Shaping a nanobody against a plant GST C-terminal domain

The starting design is a nanobody modelled against a largely hydrophobic patch on a GST C-terminal domain-containing protein from flowering plants (Mesangiospermae).

Target: MQKYIAEKVNPDEQYVWARNHIRKGLEALEKLLHDYAGKYATGDEVYLADCFIAPQLYGAIKRFSLDMTPYPLLSRLNEAYNQLPAFVDSAPENQPDTPV

Starting nanobody: QVQLQESGGGLVQAGGSLRLSCAASGYIDSSYEYGWYRQAPGKEREFVAAILYRGLTFYADSVKGRFTISRDNAKNTVYLQMNSLKPEDTAVYYCAAAKRGRPPFDYWGQGTQVTVSS

Computed backbone of the complex, before any changes:
Amino acid sequence: MQKYIAEKVNPDEQYVWARNHIRKGLEALEKLLHDYAGKYATGDEVYLADCFIAPQLYGAIKRFSLDMTPYPLLSRLNEAYNQLPAFVDSAPENQPDTPV
Amino acid sequence: QVQLQESGGGLVQAGGSLRLSCAASGYIDSSYEYGWYRQAPGKEREFVAAILYRGLTFYADSVKGRFTISRDNAKNTVYLQMNSLKPEDTAVYYCAAAKRGRPPFDYWGQGTQVTVSS
Repeated sequence: MQKYIAEKVNPDEQYVWARNHIRKGLEALEKLLHDYAGKYATGDEVYLADCFIAPQLYGAIKRFSLDMTPYPLLSRLNEAYNQLPAFVDSAPENQPDTPV
Repeated sequence: QVQLQESGGGLVQAGGSLRLSCAASGYIDSSYEYGWYRQAPGKEREFVAAILYRGLTFYADSVKGRFTISRDNAKNTVYLQMNSLKPEDTAVYYCAAAKRGRPPFDYWGQGTQVTVSS
């Protein structure tokens, strides 16, 4: 009776699983960046780390509706990124170029 | 300028391991940051791993726990240790580099083929 439930992929179950996975990643990132951050992720200017972090924060907030209250450093970074026209205008399409 | 040369690609059975190397040369110093990207036929290039300022690393979710990026500053070489390889890891792997403070990556290698068979 229950085997077809175990074999079915429920979109709501995928969504919950994804949110839990993202929360674990954000918790780890929050702790890691504590030793690197200034105004931005690794200092007071935009560096490559910010290019990897901004899309993750965008996805967590906009696609998965995660509560960012547990991640004050990442929340501050997200607010800083929202003040940057290049990040606002280019999210989520602002990816590094492919090799030629 | 900076030039990047990948090596270590090849054919490997699923579950196996490979170690890719990326030798950087030219006007390069310890401030450079590196990444690995891959592209399978008919697909867009995708991020694999990066090693940044003060050893900060990032990984794509699909490789986390299986791949490890590292660098040897004395040799100006970056490595990608790939364990527990799967057929979906089959791709051309590209090394990329940028001087700190200059997103996105400016320099790219020619790529090395990794083929994972069952």

With each chain numbered sequentially, the binder's CDR2 lies across the target's helical Leu32, Tyr36, Leu48, Ala49, Phe52 and Ile53, and its Arg54 hydrogen-bonds to the target's Asp35 backbone and Tyr36. CDR3 reaches the target's Thr42, Tyr47, Leu48 and Cys51, while CDR1 and the framework add further packing.

Every structure and outcome here comes from a prediction, not an experiment. Each mutant carries swaps in the binder and is compared with the parent sequence, the best design so far, which it replaces only by scoring higher.

What happens with leucine 52 to isoleucine and arginine 100 to methionine? Leu52 packs against the target's Leu48, Ala49 and Phe52, while Arg100 hydrogen-bonds to its Thr42 and rests on its Tyr47. The mutant scores far below the parent, with no reliable pose. Methionine lacks arginine's hydrogen-bond donors, but either swap could be responsible.

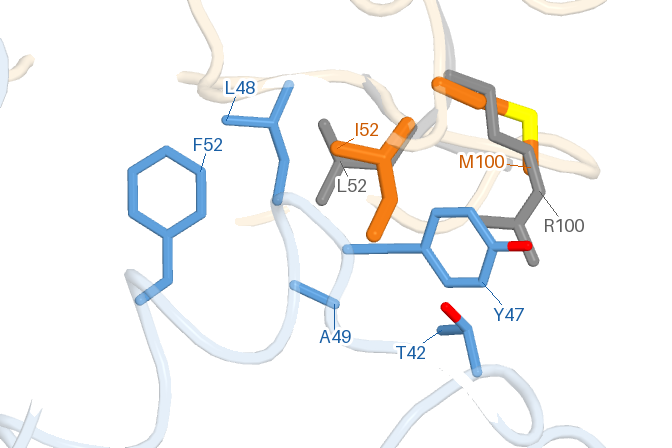
Leucine 52 to isoleucine and arginine 100 to methionine, overlaid on the parent pose near target Thr42, Leu48 and Phe52, with old side chains gray, new ones orange and target residues blue. Only one of the repeated predictions is pictured each time, with dashes for its possible hydrogen bonds; some don't hold up in repeat predictions, and the text doesn't count them.

How about leucine 52 to arginine, on its own? The leucine sits against the target's Leu48, Ala49 and Phe52. This swap is predicted to destabilize the complex severely, and no convincing pose emerges. A long, charged side chain probably fits poorly among these nonpolar neighbours.

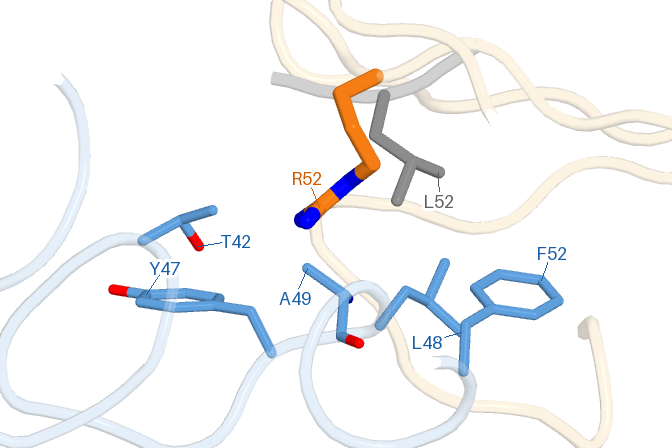
Leucine 52 to arginine, overlaid on the parent pose near target Leu48, Ala49 and Phe52.

What does glutamate 33 to asparagine do? In CDR1, Glu33 leans on the target's Leu48. The modelled interaction gets much weaker, and the binder's placement becomes uncertain. Asparagine is shorter and uncharged, but the contacts do not reveal which difference matters.

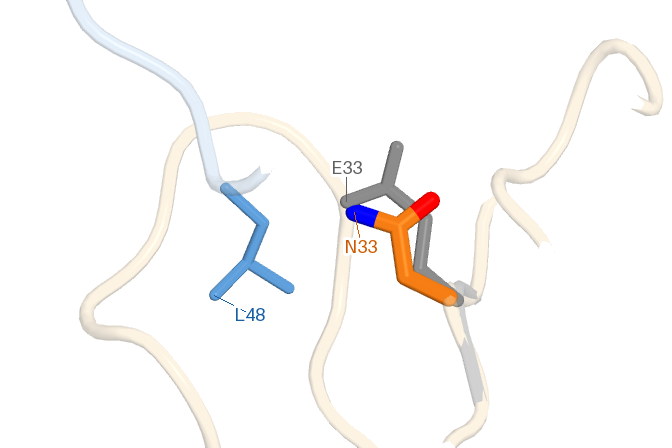
Glutamate 33 to asparagine, overlaid on the parent pose beside target Leu48.

Suppose CDR3 takes arginine 100 to phenylalanine and proline 103 to tyrosine? Arg100 bonds to the target's Thr42, and Pro103 lies against its Leu48 and Cys51. The pair underperforms badly in silico, without a trustworthy pose. Lost hydrogen bonds or crowding by the new rings could explain it.

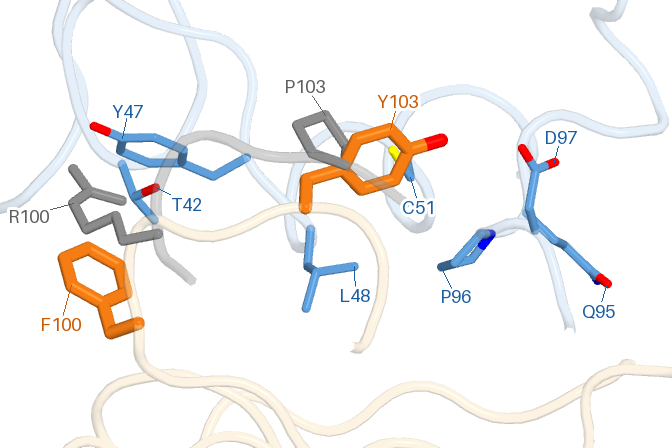
Arginine 100 to phenylalanine and proline 103 to tyrosine, with target Thr42, Tyr47, Leu48 and Cys51.

Where does leucine 52 to tyrosine lead? The leucine's partners are again the target's Leu48, Ala49 and Phe52. The mutant scores well below the parent and finds no dependable position. The ring may simply be too large for this spot.

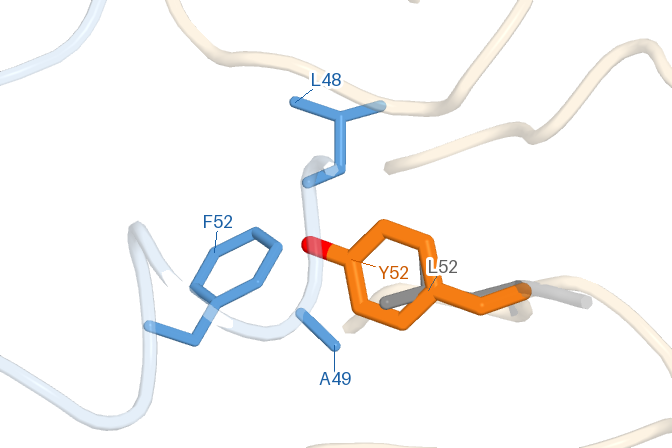
Leucine 52 to tyrosine, overlaid on the parent pose near target Leu48, Ala49 and Phe52.

What follows from leucine 56 to tryptophan with alanine 98 to tyrosine? Leu56 nestles against the target's Leu32 and Tyr36, while Ala98 only grazes its Leu48. The modelled interaction weakens sharply, leaving the pose unresolved. Both swaps add considerable bulk, so either might obstruct the fit.

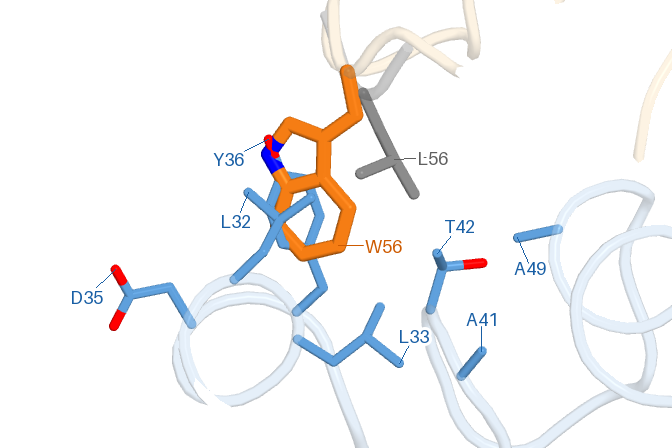
Leucine 56 to tryptophan, overlaid on the parent pose near target Leu32, Asp35 and Tyr36.

And leucine 52 to serine? This trades the leucine packed on the target's Leu48, Ala49 and Phe52 for something small and polar. It is predicted to destabilize the complex greatly. Ser52 just brushes the target's Thr42 and Leu48, and the binder shifts. Its Glu33 and Tyr53 gain hydrogen bonds, but its Arg54 loses those to the target's Asp35 and Tyr36. Some nonpolar bulk here seems to keep CDR2 seated.

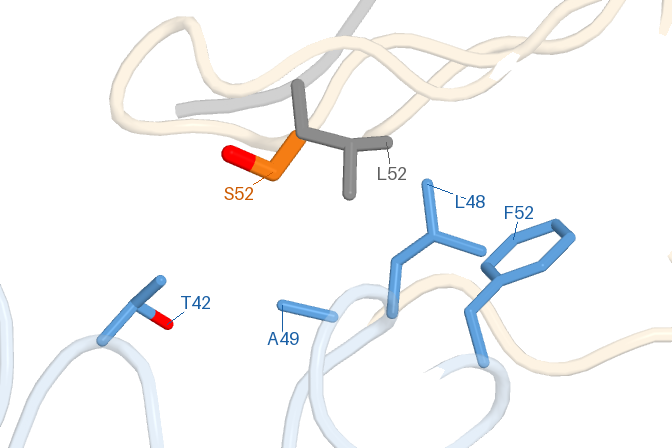
Leucine 52 to serine, with target Thr42, Leu48, Ala49 and Phe52.

How do arginine 100 to tyrosine and phenylalanine 105 to arginine fare? Arg100 engages the target's Thr42 and Tyr47, and Phe105 covers its Leu48. The mutant falls far below the parent in silico, with no credible pose. Placing a charge against leucine is plausibly costly, though the effect cannot be separated from removing Arg100.

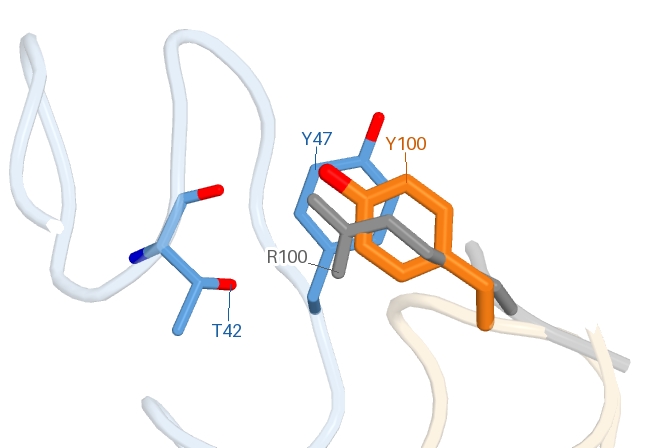
Arginine 100 to tyrosine, overlaid on the parent pose beside target Thr42 and Tyr47.

What about leucine 52 to glutamine with proline 104 to asparagine? Leu52 meets the target's Leu48, Ala49 and Phe52, whereas Pro104 only skims Leu48. The modelled interaction becomes far weaker, and the pose is in doubt. An amide may be unwelcome on this oily patch, or losing proline may loosen CDR3.

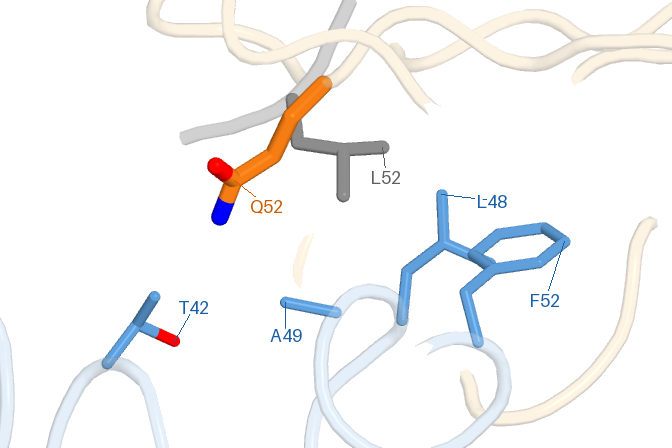
Leucine 52 to glutamine, with target Thr42, Leu48, Ala49 and Phe52.

What comes of proline 103 to isoleucine with proline 104 to alanine? Pro103 rests on the target's Leu48 and Cys51, and Pro104 is marginally in touch with Leu48. The pair is predicted to stabilize the complex, and this mutant becomes the parent sequence. Ile103 packs against the target's Val46, Tyr47 and Cys51, while Ala104 lightly touches its Leu48 and Asp97. Isoleucine's reach and a freer backbone may both help, but neither swap is tested alone.

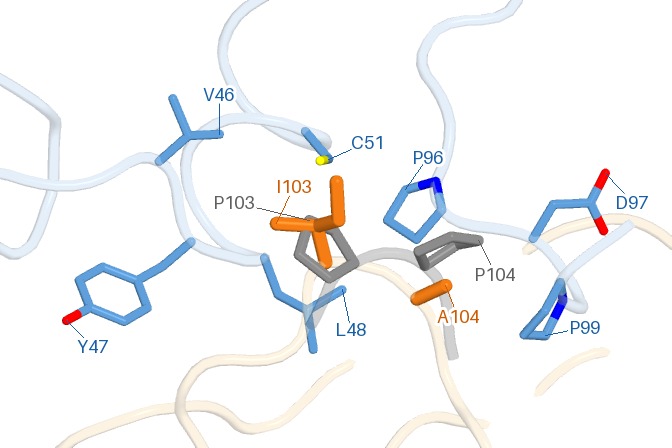
Proline 103 to isoleucine and proline 104 to alanine, with target Val46, Tyr47, Leu48, Cys51 and Asp97.

How does the complex respond to leucine 56 to phenylalanine and phenylalanine 58 to tyrosine? Leu56 contacts the target's Leu32 and Tyr36, and Phe58 its Ala49, Phe52 and Ile53. The mutant scores far below its parent, and no clear pose forms. A ring at 56 may crowd the helix, or the new hydroxyl may be buried without a partner.

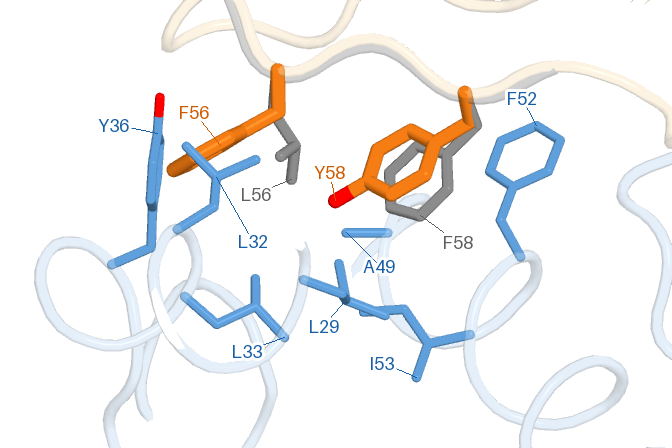
Leucine 56 to phenylalanine and phenylalanine 58 to tyrosine, overlaid on the parent pose near target Leu32, Tyr36, Phe52 and Ile53.

What if CDR2 takes tyrosine 53 to lysine and phenylalanine 58 to leucine? In this parent, Tyr53 lies on the target's Tyr36 and Thr42, and Phe58 on its Ala49, Phe52 and Ile53. The mutant underperforms by a wide margin in silico. Leu58 keeps the same partners, and Lys53 bonds to the target's Thr42 backbone. Despite gains elsewhere, the binder's Arg100 lets go of Thr42 and Tyr47, perhaps displaced by the lysine.

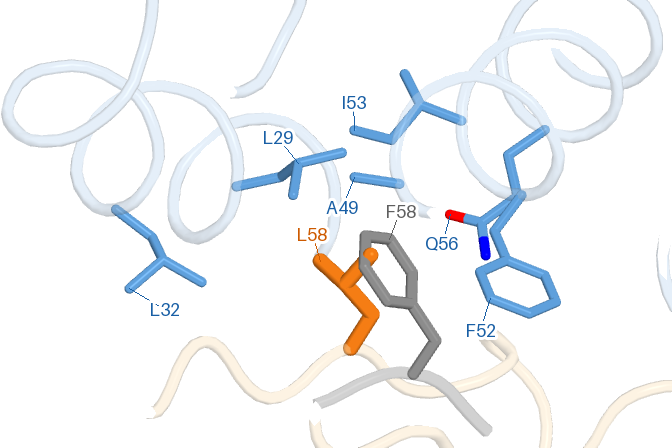
Phenylalanine 58 to leucine, with target Ala49, Phe52 and Ile53.

Where does leucine 52 to valine land? The leucine still presses on the target's Leu48, Ala49 and Phe52. This mutant scores above the parent and takes its place, so Val52 joins Ile103 and Ala104. Valine touches the same residues only lightly, so extra contact is not the explanation. A compact nonpolar group may let its neighbours settle without the shift seen with serine. The earlier isoleucine came with a swap of Arg100, so its own effect is unknown.

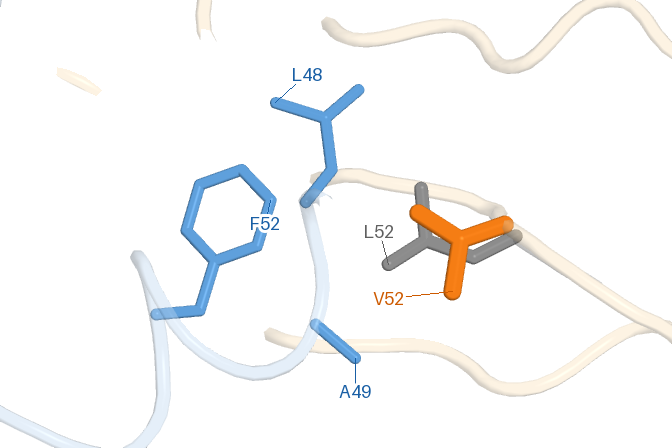
Leucine 52 to valine, with target Leu48, Ala49 and Phe52.

What is the effect of tyrosine 53 to histidine? Tyr53 now rests on the target's Thr42. The modelled interaction gets much weaker. His53 hydrogen-bonds to Thr42 and packs on the target's Tyr47, but the binder's Arg100 loses its bond to the Thr42 backbone, and its Arg54 loses those to the target's Asp35 and Tyr36. The new bond apparently comes at the expense of more valuable ones.

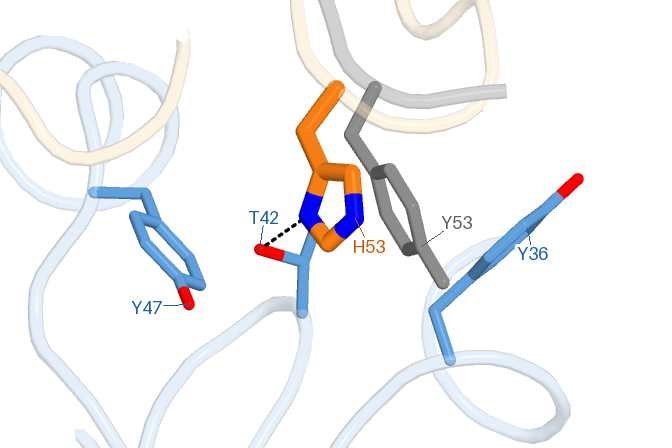
Tyrosine 53 to histidine, with target Tyr36, Thr42 and Tyr47.

How about arginine 100 to glutamate? Arg100 hydrogen-bonds to the target's Thr42, backbone included, and lies along its Tyr47. The charge reversal is predicted to destabilize the complex heavily, with no settled pose. Glutamate cannot donate a hydrogen bond to a backbone carbonyl, which likely contributes.

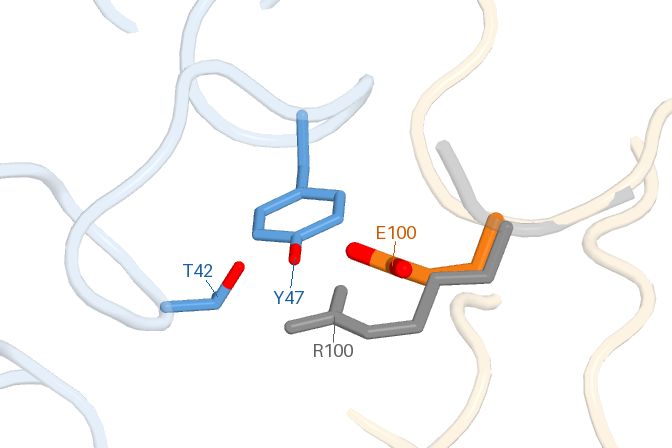
Arginine 100 to glutamate, overlaid on the parent pose beside target Thr42 and Tyr47.

What do arginine 100 to tyrosine and isoleucine 103 to glycine do together? Arg100 holds the target's Thr42 and Tyr47, and Ile103 covers its Val46, Tyr47 and Cys51. The mutant scores far below the parent. Tyr100 retains the Thr42 backbone bond and Tyr47 packing, but not the other bond to Thr42. Gly103 hardly reaches the target's Leu48 and Cys51, and the binder's Leu56 leaves the target's Leu32. Both swaps give up contacts, so they may share the cost.

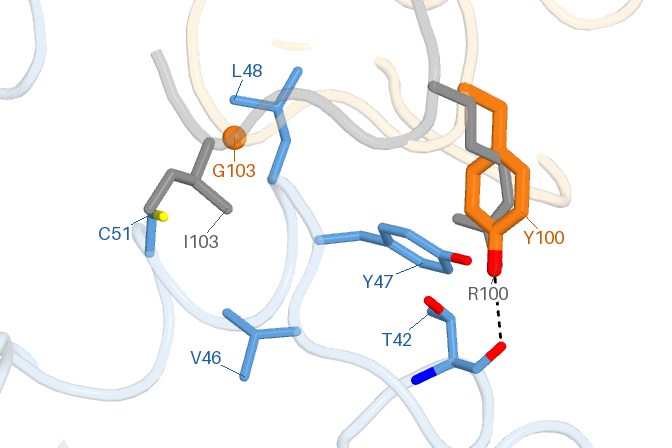
Arginine 100 to tyrosine and isoleucine 103 to glycine, with target Thr42, Val46, Tyr47 and Cys51.

Suppose we pair alanine 50 to tyrosine with isoleucine 103 to leucine? Ala50 sits against the target's Phe52, and Ile103 against its Val46, Tyr47 and Cys51. The pair underperforms severely in silico. Leu103 keeps those partners, while Tyr50 spreads over the target's Leu48, Ala49 and Phe52 and bonds to the Ala49 backbone. The pose moves, separating the binder's Glu33 from Leu48 and its Tyr53 from the target's Thr42. The large ring may act as a wedge, though it is not tested alone.

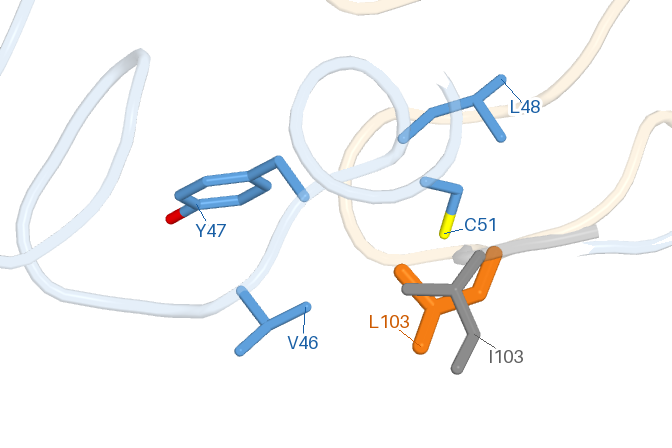
Isoleucine 103 to leucine, with target Val46, Tyr47, Leu48 and Cys51.

What happens with arginine 100 to isoleucine? The arginine combines hydrogen bonds to the target's Thr42 with packing on its Tyr47. The modelled interaction gets far weaker. Ile100 keeps only the packing, and the binder's Arg54 also loses its bonds to the target's Asp35 and Tyr36. This suggests that the polar link to Thr42 helps position the whole binder.

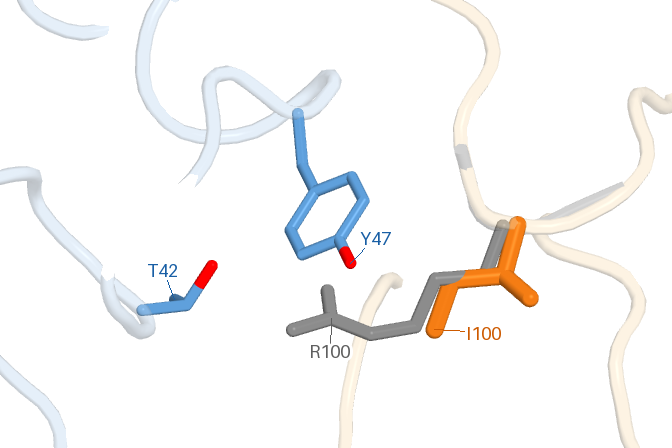
Arginine 100 to isoleucine, with target Thr42 and Tyr47.

The best design overall carries leucine 52 to valine, proline 103 to isoleucine and proline 104 to alanine. It scores far above the starting design, with a confidently predicted interface.

Final nanobody: QVQLQESGGGLVQAGGSLRLSCAASGYIDSSYEYGWYRQAPGKEREFVAAIVYRGLTFYADSVKGRFTISRDNAKNTVYLQMNSLKPEDTAVYYCAAAKRGRIAFDYWGQGTQVTVSS

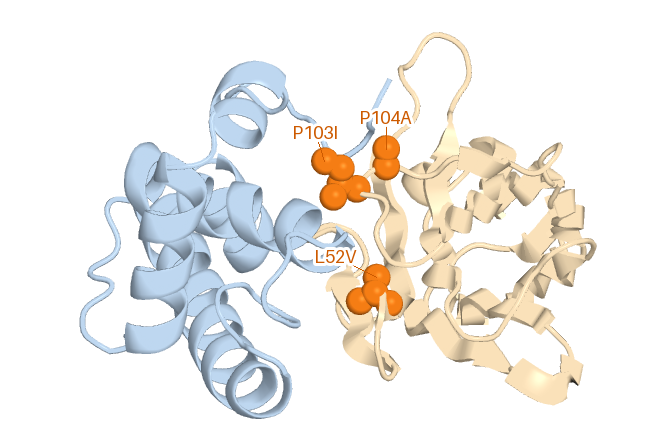
The whole final complex, with the target pale blue, the binder pale orange and side chains that differ from the start as orange spheres.

So what does this target want? The predictions favor closely fitted nonpolar groups over its hydrophobic patch. The binder's Phe47, Ala50, Phe58 and Phe105 gather around the target's Phe52, Leu56 meets its Leu32 and Tyr36, and Ile103, accompanied by Ala104, covers its Val46, Tyr47 and Cys51. Binder position 52 does best with a small hydrophobic valine.

The predictions also favor keeping the binder's hydrogen bonds, from Arg100 to the target's Thr42 and from Arg54 to its Asp35 and Tyr36, along with the binder's Tyr53 on Thr42 and Glu33 on Leu48. They argue against polar, charged or aromatic residues at binder position 52, against replacing Arg100 and, on the weaker evidence of paired swaps, against large rings at 50, 56 and 98. A new contact that disturbs the established hydrogen bonds is predicted to be a poor trade.